The target is an OsmC family protein from Pseudobdellovibrionaceae.

Target sequence: MIQYPTSFFAASEATSGIQTDWFFESQNQQIRCSVPTEFEGPGGALSPEDLFAQALTNCFVATFKVYAEKSRLNFKSLTAKSELIVDLNEEKKPIMKRLVLNVDIFGAENPDRIKFIAQKAFESGFILNSVKTEVTFNLNLI

Starting binder sequence: GIEDYLSEEDIEEMKFLVREYFETKDEGPLNMLFIIADIANVPKSIIRKFLREIAGLSDEQIEEVWAKYEEFLASR

Computed backbone of the complex, before any changes:
């Protein structure tokens, strides 16, 4: 039984200047971060935008894996790729406006049901439902 | 009724899943049905009514499914 509330933690440590990279540690991995070149940073490391897009993408992957397992539906593999579009809102301020999520599922044992449960995973993913970003879902069974 | 919570497509899929469970006794189809109902926040009373009136299950069949539903809820 999962107990609620449950907590997840994040931390970062940085020095002054747009051109200085910073680091955070997650799951015993040290991750280098930078301001992206699109926002006048050095680039070449993970940006907040990269992490945001990956969180939404991984939300689908994790939710789908859980639903498929509980439904006893097997598949060989999947790829999930996304494009996050940062654009201006009505007040001319940048927002994480849209994300286009493209998923290919390979070797589904029951394609129709895999397709159905993948759609449900997209609709119900916790992180996907916790953002203002408009998310578009494209699914291919191969 | 259940149409206040789920699309016609979802309802038809749930009918299919119940039928497959009784034909095969594979719990996968039932767990998929429970996921659909849970996502849509379908009340327990509406789920039981669906099983009886739409899926056409006997009292014995409903209690069998219900026991598995309670196991699903305890594990989520």
């Amino acid at each position: 039984m999962i107990q609620y509330p449950t907590s997840f933690f994040a931390a970062s440590e940085a020095t002054s200047g747009i051109q200085t990279d910073w680091f955070f540690e997650s799951q015993n991995q040290q991750i280098r971060c930078s301001v992206p070149t699109e926002f006048e940073g050095p680039g070449g490391a993970l940006s907040p935008e990269d992490l945001f897009a990956q969180a939404l993408t991984n939300c689908f992957v994790a939710t789908f894996k859980v639903y498929a397992e509980k439904s006893r539906l097997n598949f060989k593999s999947l790829t999930a790729k996304s494009e996050l579009i940062v654009d201006l809102n009505e007040e001319k301020k940048p927002i994480m406006k849209r994300l286009v999520l493209n998923v290919d599922i390979f070797g589904a044992e029951n394609p129709d049901r895999i397709k159905f449960i993948a759609q449900k995973a997209f609709e119900s993913g916790f992180i996907l439902n916790s953002v203002k970003t408009e998310v578009t879902f494209n699914l291919n069974l191969i | 009724g259940i149409e206040d919570y789920l699309s016609e497509e979802d309802i038809e899929e749930m009918k299919f899943l119940v039928r497959e469970y009784f034909e095969t006794k594979d719990e996968g189809p039932l767990n998929m049905l429970f996921i659909i109902a849970d996502i849509a926040n379908v009340p327990k009373s509406i789920i039981r009514k669906f099983l009886r009136e739409i899926a056409g299950l006997s009292d014995e069949q409903i209690e069998e499914v219900w026991a598995k539903y309670e196991e699903f809820l305890a594990s989520r």

All structures here, and every gain, loss or lack of change in binding, are computed rather than measured.

The first design swaps the binder's asparagine 31 to glutamate, isoleucine 39 to alanine and alanine 74 to methionine, and predicted affinity falls. In the starting binder's second helix, Asn31 hydrogen-bonds to the backbone of target Lys70, and Ile39 rests against target Tyr67 and Ser124. Alanine may be too short to fill that space, but the new complex cannot be modelled reliably.

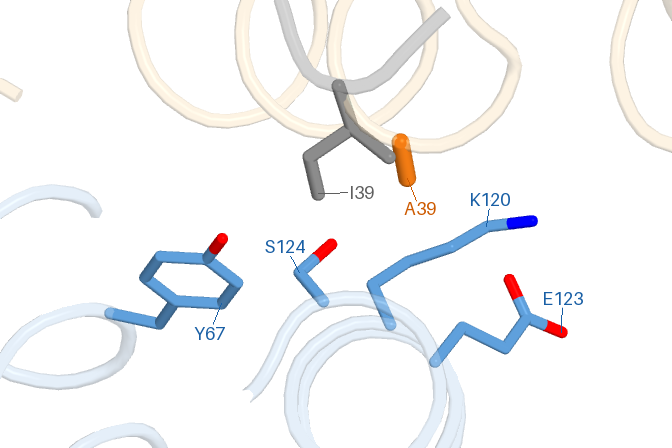
Isoleucine 39 to alanine near target Tyr67, Lys120, Glu123 and Ser124, with the old side chain gray, the new one orange and target residues blue. Each close-up shows one of several predicted models, with close polar atoms joined by dashes; the description keeps to bonds found in a majority of the models.

Swapping aspartate 10 to asparagine, glutamate 20 to leucine and methionine 32 to aspartate makes predicted binding much weaker. Asp10 and Glu20 had formed salt bridges with target Lys120 and Arg113, while Met32 lay against target Arg113, Phe116 and Ile117. No dependable pose emerges, but removing those acids and putting a charge on a greasy patch could both be costly.

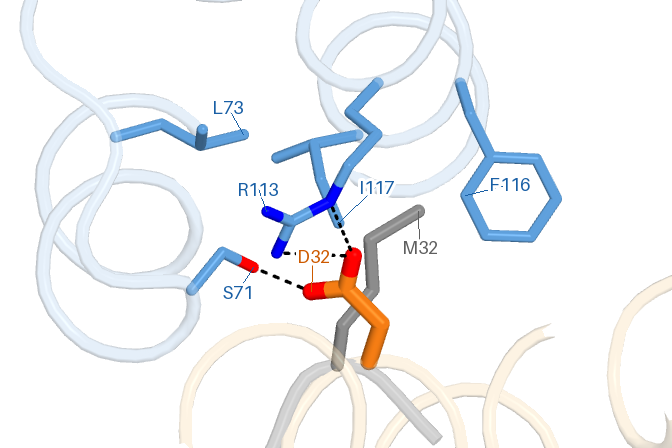
Methionine 32 to aspartate, with target Ser71, Leu73, Arg113, Phe116 and Ile117.

With glutamate 13 to tryptophan, phenylalanine 16 to tryptophan and alanine 74 to arginine, predicted affinity decreases sharply. Glu13, in the first helix, had paired with target Arg113 and leaned on target Phe116. The bulky rings may crowd this area, though the binder's placement is too uncertain to tell.

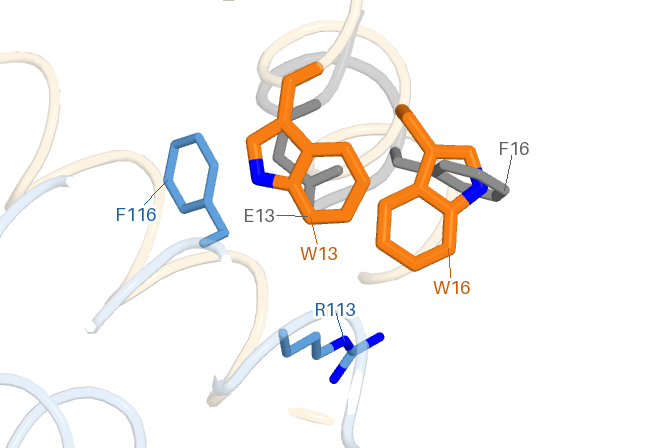
Glutamate 13 and phenylalanine 16 each to tryptophan, with target Arg113 and Phe116.

Changing glutamate 27 and isoleucine 39 each to methionine is predicted to be deleterious. Position 27 gives up its salt bridge to target Arg72. Met39 lies along target Lys120, Glu123 and Ser124 but leaves Tyr67, and binder Leu17 slips off target Arg113. A long, flexible chain may fit position 39 less well than a branched one.

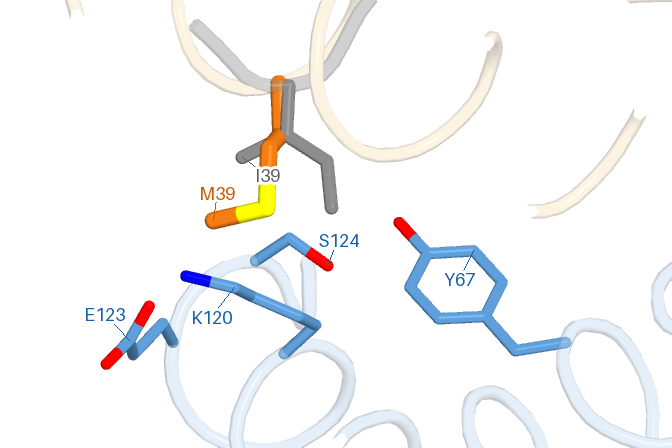
Isoleucine 39 to methionine, with target Tyr67, Lys120, Glu123 and Ser124.

The next design swaps isoleucine 39 to valine and arginine 76 to glutamine, and predicted affinity rises. Val39 keeps target Tyr67 and Ser124 and adds Lys120, suggesting that a compact branched chain sits well here. Gln76 only grazes the target. The gain comes despite the loss of binder Glu27's salt bridge to target Arg72, and this becomes the working design.

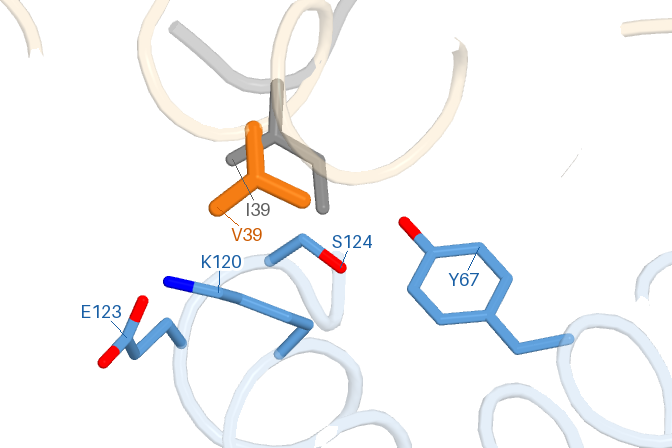
Isoleucine 39 to valine, with target Tyr67, Lys120, Glu123 and Ser124.

A design with aspartate 26 to asparagine, glycine 28 to aspartate, methionine 32 to leucine and glutamine 76 to arginine is expected to be a much weaker binder. Its pose is unreliable. Neutralizing Asp26 removes the charge that paired with target Arg72, and Gly28, close to target Lys70, Ser71 and Arg72, may have little room for a side chain.

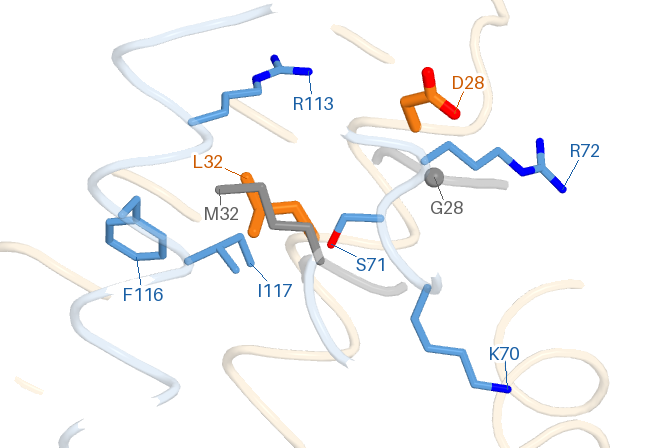
Methionine 32 to leucine and glycine 28 to aspartate, with target Lys70, Ser71, Arg72, Arg113, Phe116 and Ile117.

When methionine 32 goes to phenylalanine and lysine 49 to alanine, predicted binding is weaker. Phe32 meets the same target residues as methionine, Arg113, Phe116 and Ile117, and position 49 stays off the interface. Binder Ala74 even gains a backbone hydrogen bond with target Ile2, so the contacts do not explain the decline.

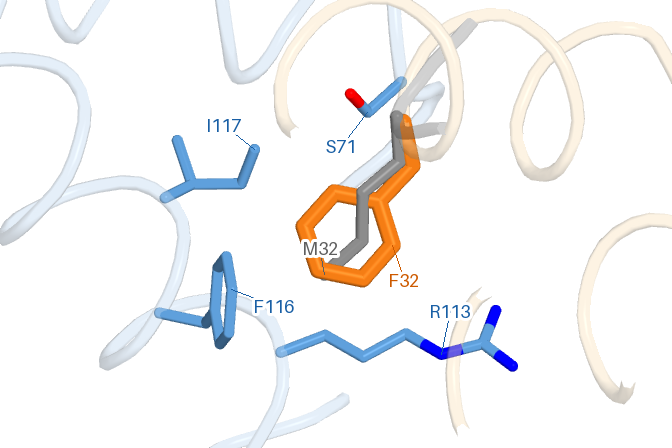
Methionine 32 to phenylalanine, with target Ser71, Arg113, Phe116 and Ile117.

Leucine 17 to tyrosine, glycine 28 to alanine, asparagine 31 to glutamate and alanine 74 to serine together make predicted affinity fall steeply. Leu17 had rested against target Arg113. Glutamate lacks the amide NH₂ that Asn31 can offer to the backbone of target Lys70, a plausible cost, but the modelled complex is too doubtful to assign blame.

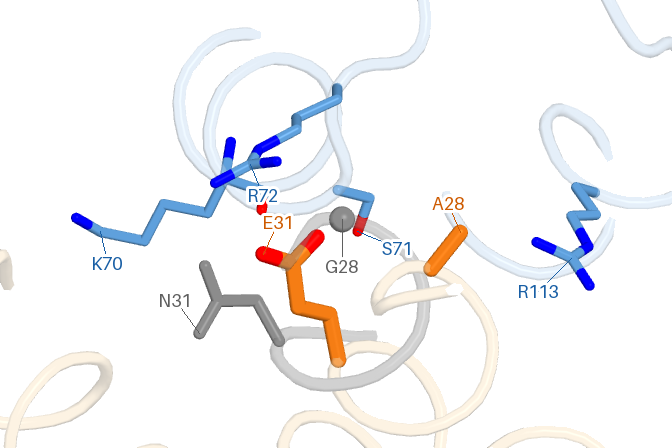
Asparagine 31 to glutamate and glycine 28 to alanine, with target Lys70, Ser71, Arg72 and Arg113.

Swapping leucine 17 and isoleucine 36 each to tryptophan is predicted to be strongly deleterious. Trp17 only brushes target Arg113, while Trp36 keeps target Phe116 and adds Lys120. The binder's first helix loses the salt bridges from Asp10 to target Lys120 and from Glu13 to target Arg113, along with Glu9's contact with target Phe116. The large rings probably push that helix out of place.

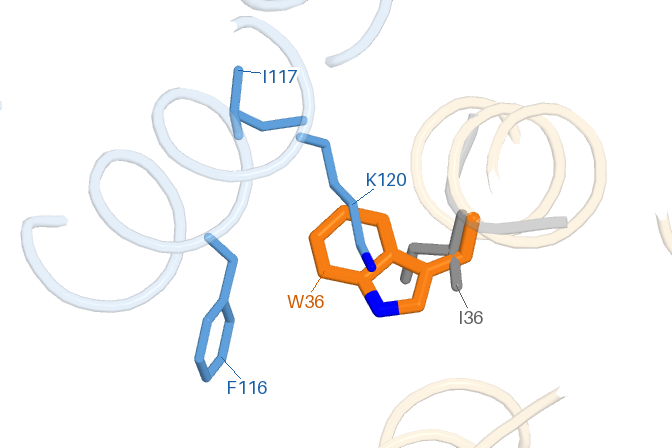
Isoleucine 36 to tryptophan, with target Phe116, Ile117 and Lys120.

Predicted affinity decreases with phenylalanine 16 to leucine, methionine 32 to phenylalanine and lysine 49 to alanine. Phe32 again matches methionine's contacts. Leu16 loses a faint touch on target Arg113, and binder Glu13 comes away from target Phe116. Adding leucine thus fails to rescue the other two swaps.

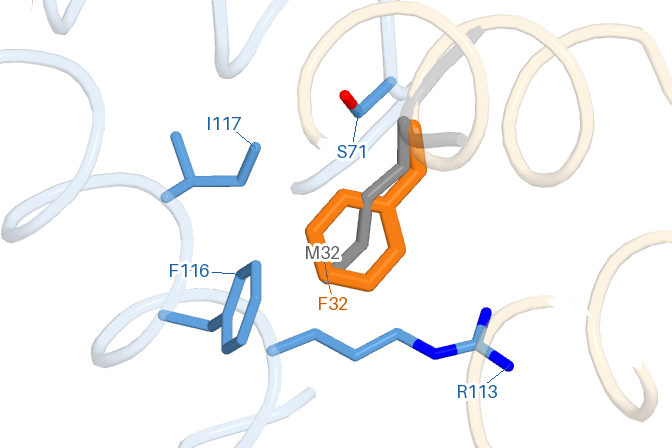
Methionine 32 to phenylalanine, with target Ser71, Arg113, Phe116 and Ile117.

For leucine 17 to isoleucine, glutamate 20 to phenylalanine, methionine 32 to leucine and glutamine 76 to phenylalanine, predicted binding is far weaker. Positions 17, 20 and 32 all met target Arg113, and phenylalanine cannot replace Glu20's salt bridge. Without a trustworthy pose, the swaps' effects cannot be separated.

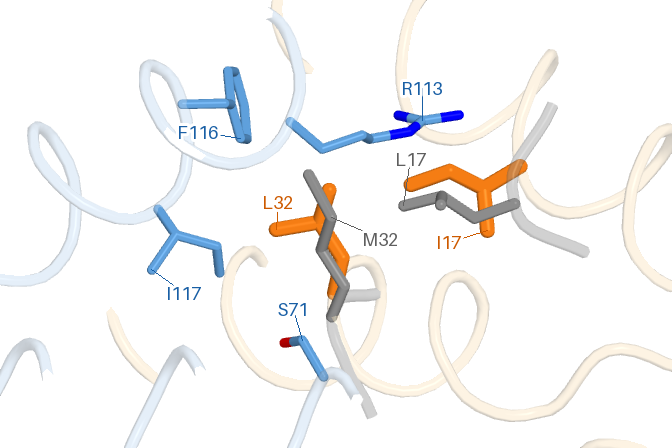
Methionine 32 to leucine and leucine 17 to isoleucine, with target Ser71, Arg113, Phe116 and Ile117.

Combining glutamate 13 to methionine, methionine 32 to phenylalanine and lysine 49 to alanine increases predicted affinity. Met13 gives up the salt bridge to target Arg113 but keeps Phe116, and Phe32 now also reaches target Ser71 and Leu73. The latter two swaps lowered predicted affinity as a pair, so Met13 makes the difference in this setting, perhaps by letting the ring settle more fully. All three enter the working design.

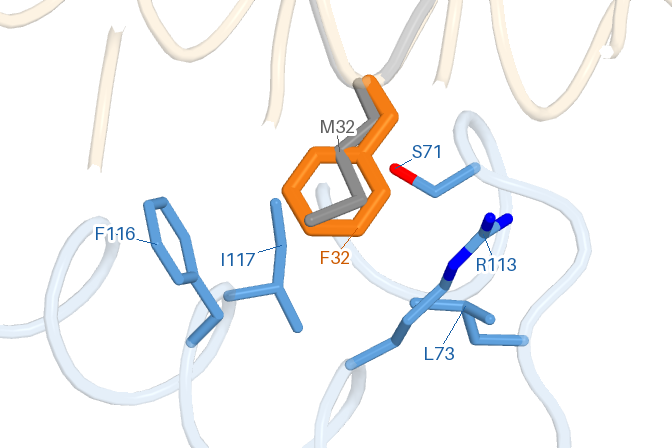
Methionine 32 to phenylalanine, with target Ser71, Leu73, Arg113, Phe116 and Ile117.

A design with glycine 1 to aspartate, phenylalanine 16 to leucine and tryptophan 66 to methionine is expected to be a stronger binder. None of these positions touches the target consistently before or after, so contacts offer no explanation, and the effect may lie within the binder's own fold. The swaps are kept.

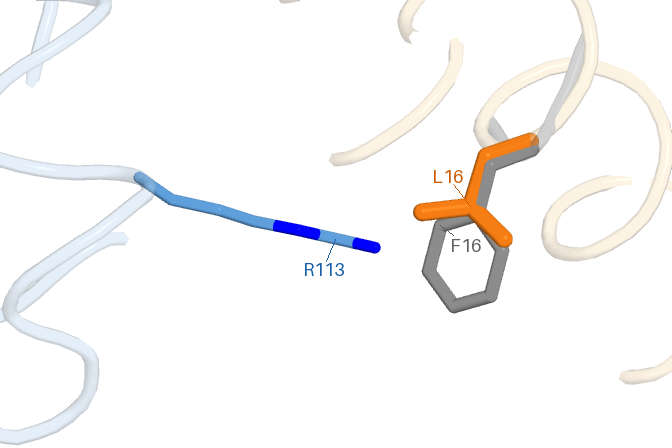
Phenylalanine 16 to leucine, with target Arg113.

Valine 42 to alanine, isoleucine 47 to valine, alanine 74 to phenylalanine and serine 75 to aspartate are together predicted to be beneficial. Positions 42 and 47 lie off the interface. In the fourth helix, Phe74 settles against target Met1, which alanine only skimmed, and elsewhere binder Ile36 gains target Lys120. This packing may outweigh the hydrogen bonds to target Lys70 lost at positions 75 and 76. The working design takes all four swaps.

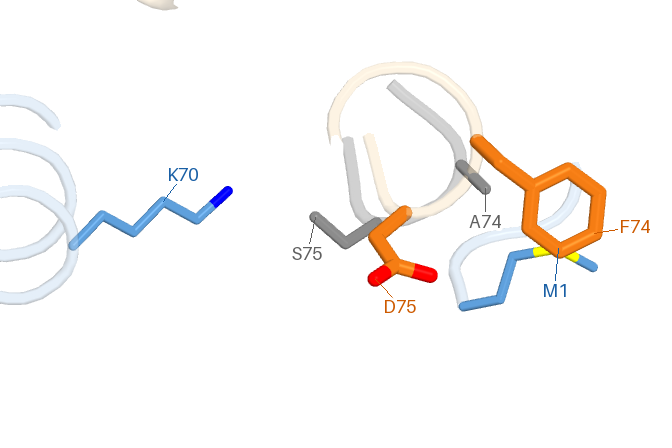
Alanine 74 to phenylalanine and serine 75 to aspartate, with target Met1 and Lys70.

With serine 7 to threonine, methionine 13 to glutamate and leucine 17 to isoleucine, predicted affinity falls a long way. Position 7 stays clear of the target, and position 17 remains marginal. Glu13 restores the salt bridge to target Arg113, yet binder Phe32 loses target Ser71 and Leu73. This fits the idea that Phe32 needs Met13, although the other swaps may contribute.

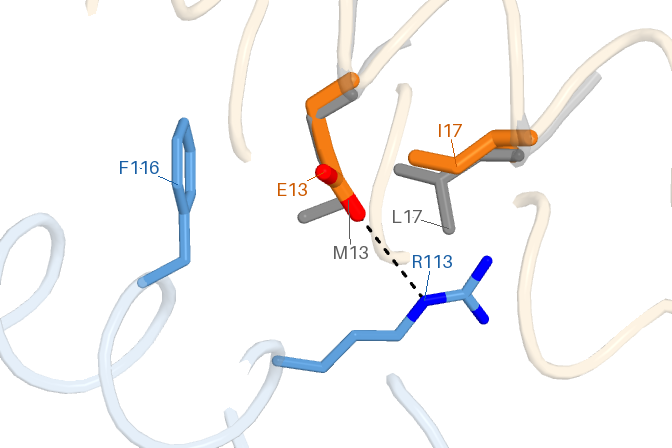
Methionine 13 to glutamate and leucine 17 to isoleucine, with target Arg113 and Phe116.

Swapping glutamate 9 to tyrosine and isoleucine 36 to alanine leaves predicted binding much weaker. Tyr9 lies against target Phe116, which glutamate scarcely reached, while Ala36 keeps Phe116 but loses target Lys120. Alanine may leave a gap that the new ring cannot make up for.

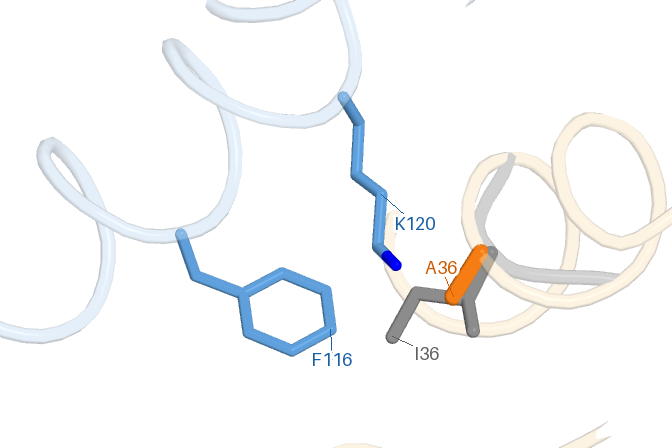
Isoleucine 36 to alanine, with target Phe116 and Lys120.

The best design overall is the working design that took on Ala42, Val47, Phe74 and Asp75. Its interface is modelled with confidence, and it is expected to bind far more strongly than the starting binder.

Final binder sequence: DIEDYLSEEDIEMMKLLVREYFETKDEGPLNFLFIIADVANAPKSIVRAFLREIAGLSDEQIEEVMAKYEEFLFDQ

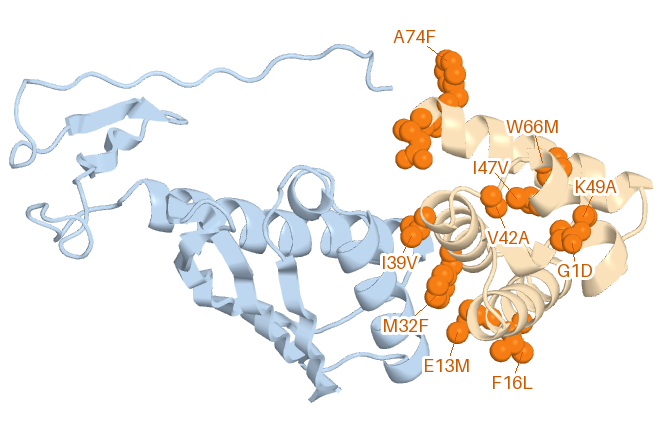
The whole final complex, with the target pale blue, the binder pale orange and side chains that differ from the start as orange spheres.

The predictions favor a hydrophobic face over target Tyr67, Phe116 and Ile117. On the binder, that means phenylalanine at 32 together with methionine at 13, isoleucine at 35 and 36, and a compact valine at 39, with phenylalanine at 74 covering target Met1. Around this face, they favor keeping binder Asp10, Glu20 and Asp26 opposite target Lys120, Arg113 and Arg72, and binder Asn31 at the backbone of target Lys70.

They disfavor designs that neutralize those acids, put aspartate or leucine at 32, pair Phe32 with Glu13, replace Gly28 or Leu17, put tryptophan or alanine at 36, or put alanine or methionine at 39. Because the swaps came in groups, most of these preferences are inferences about combinations.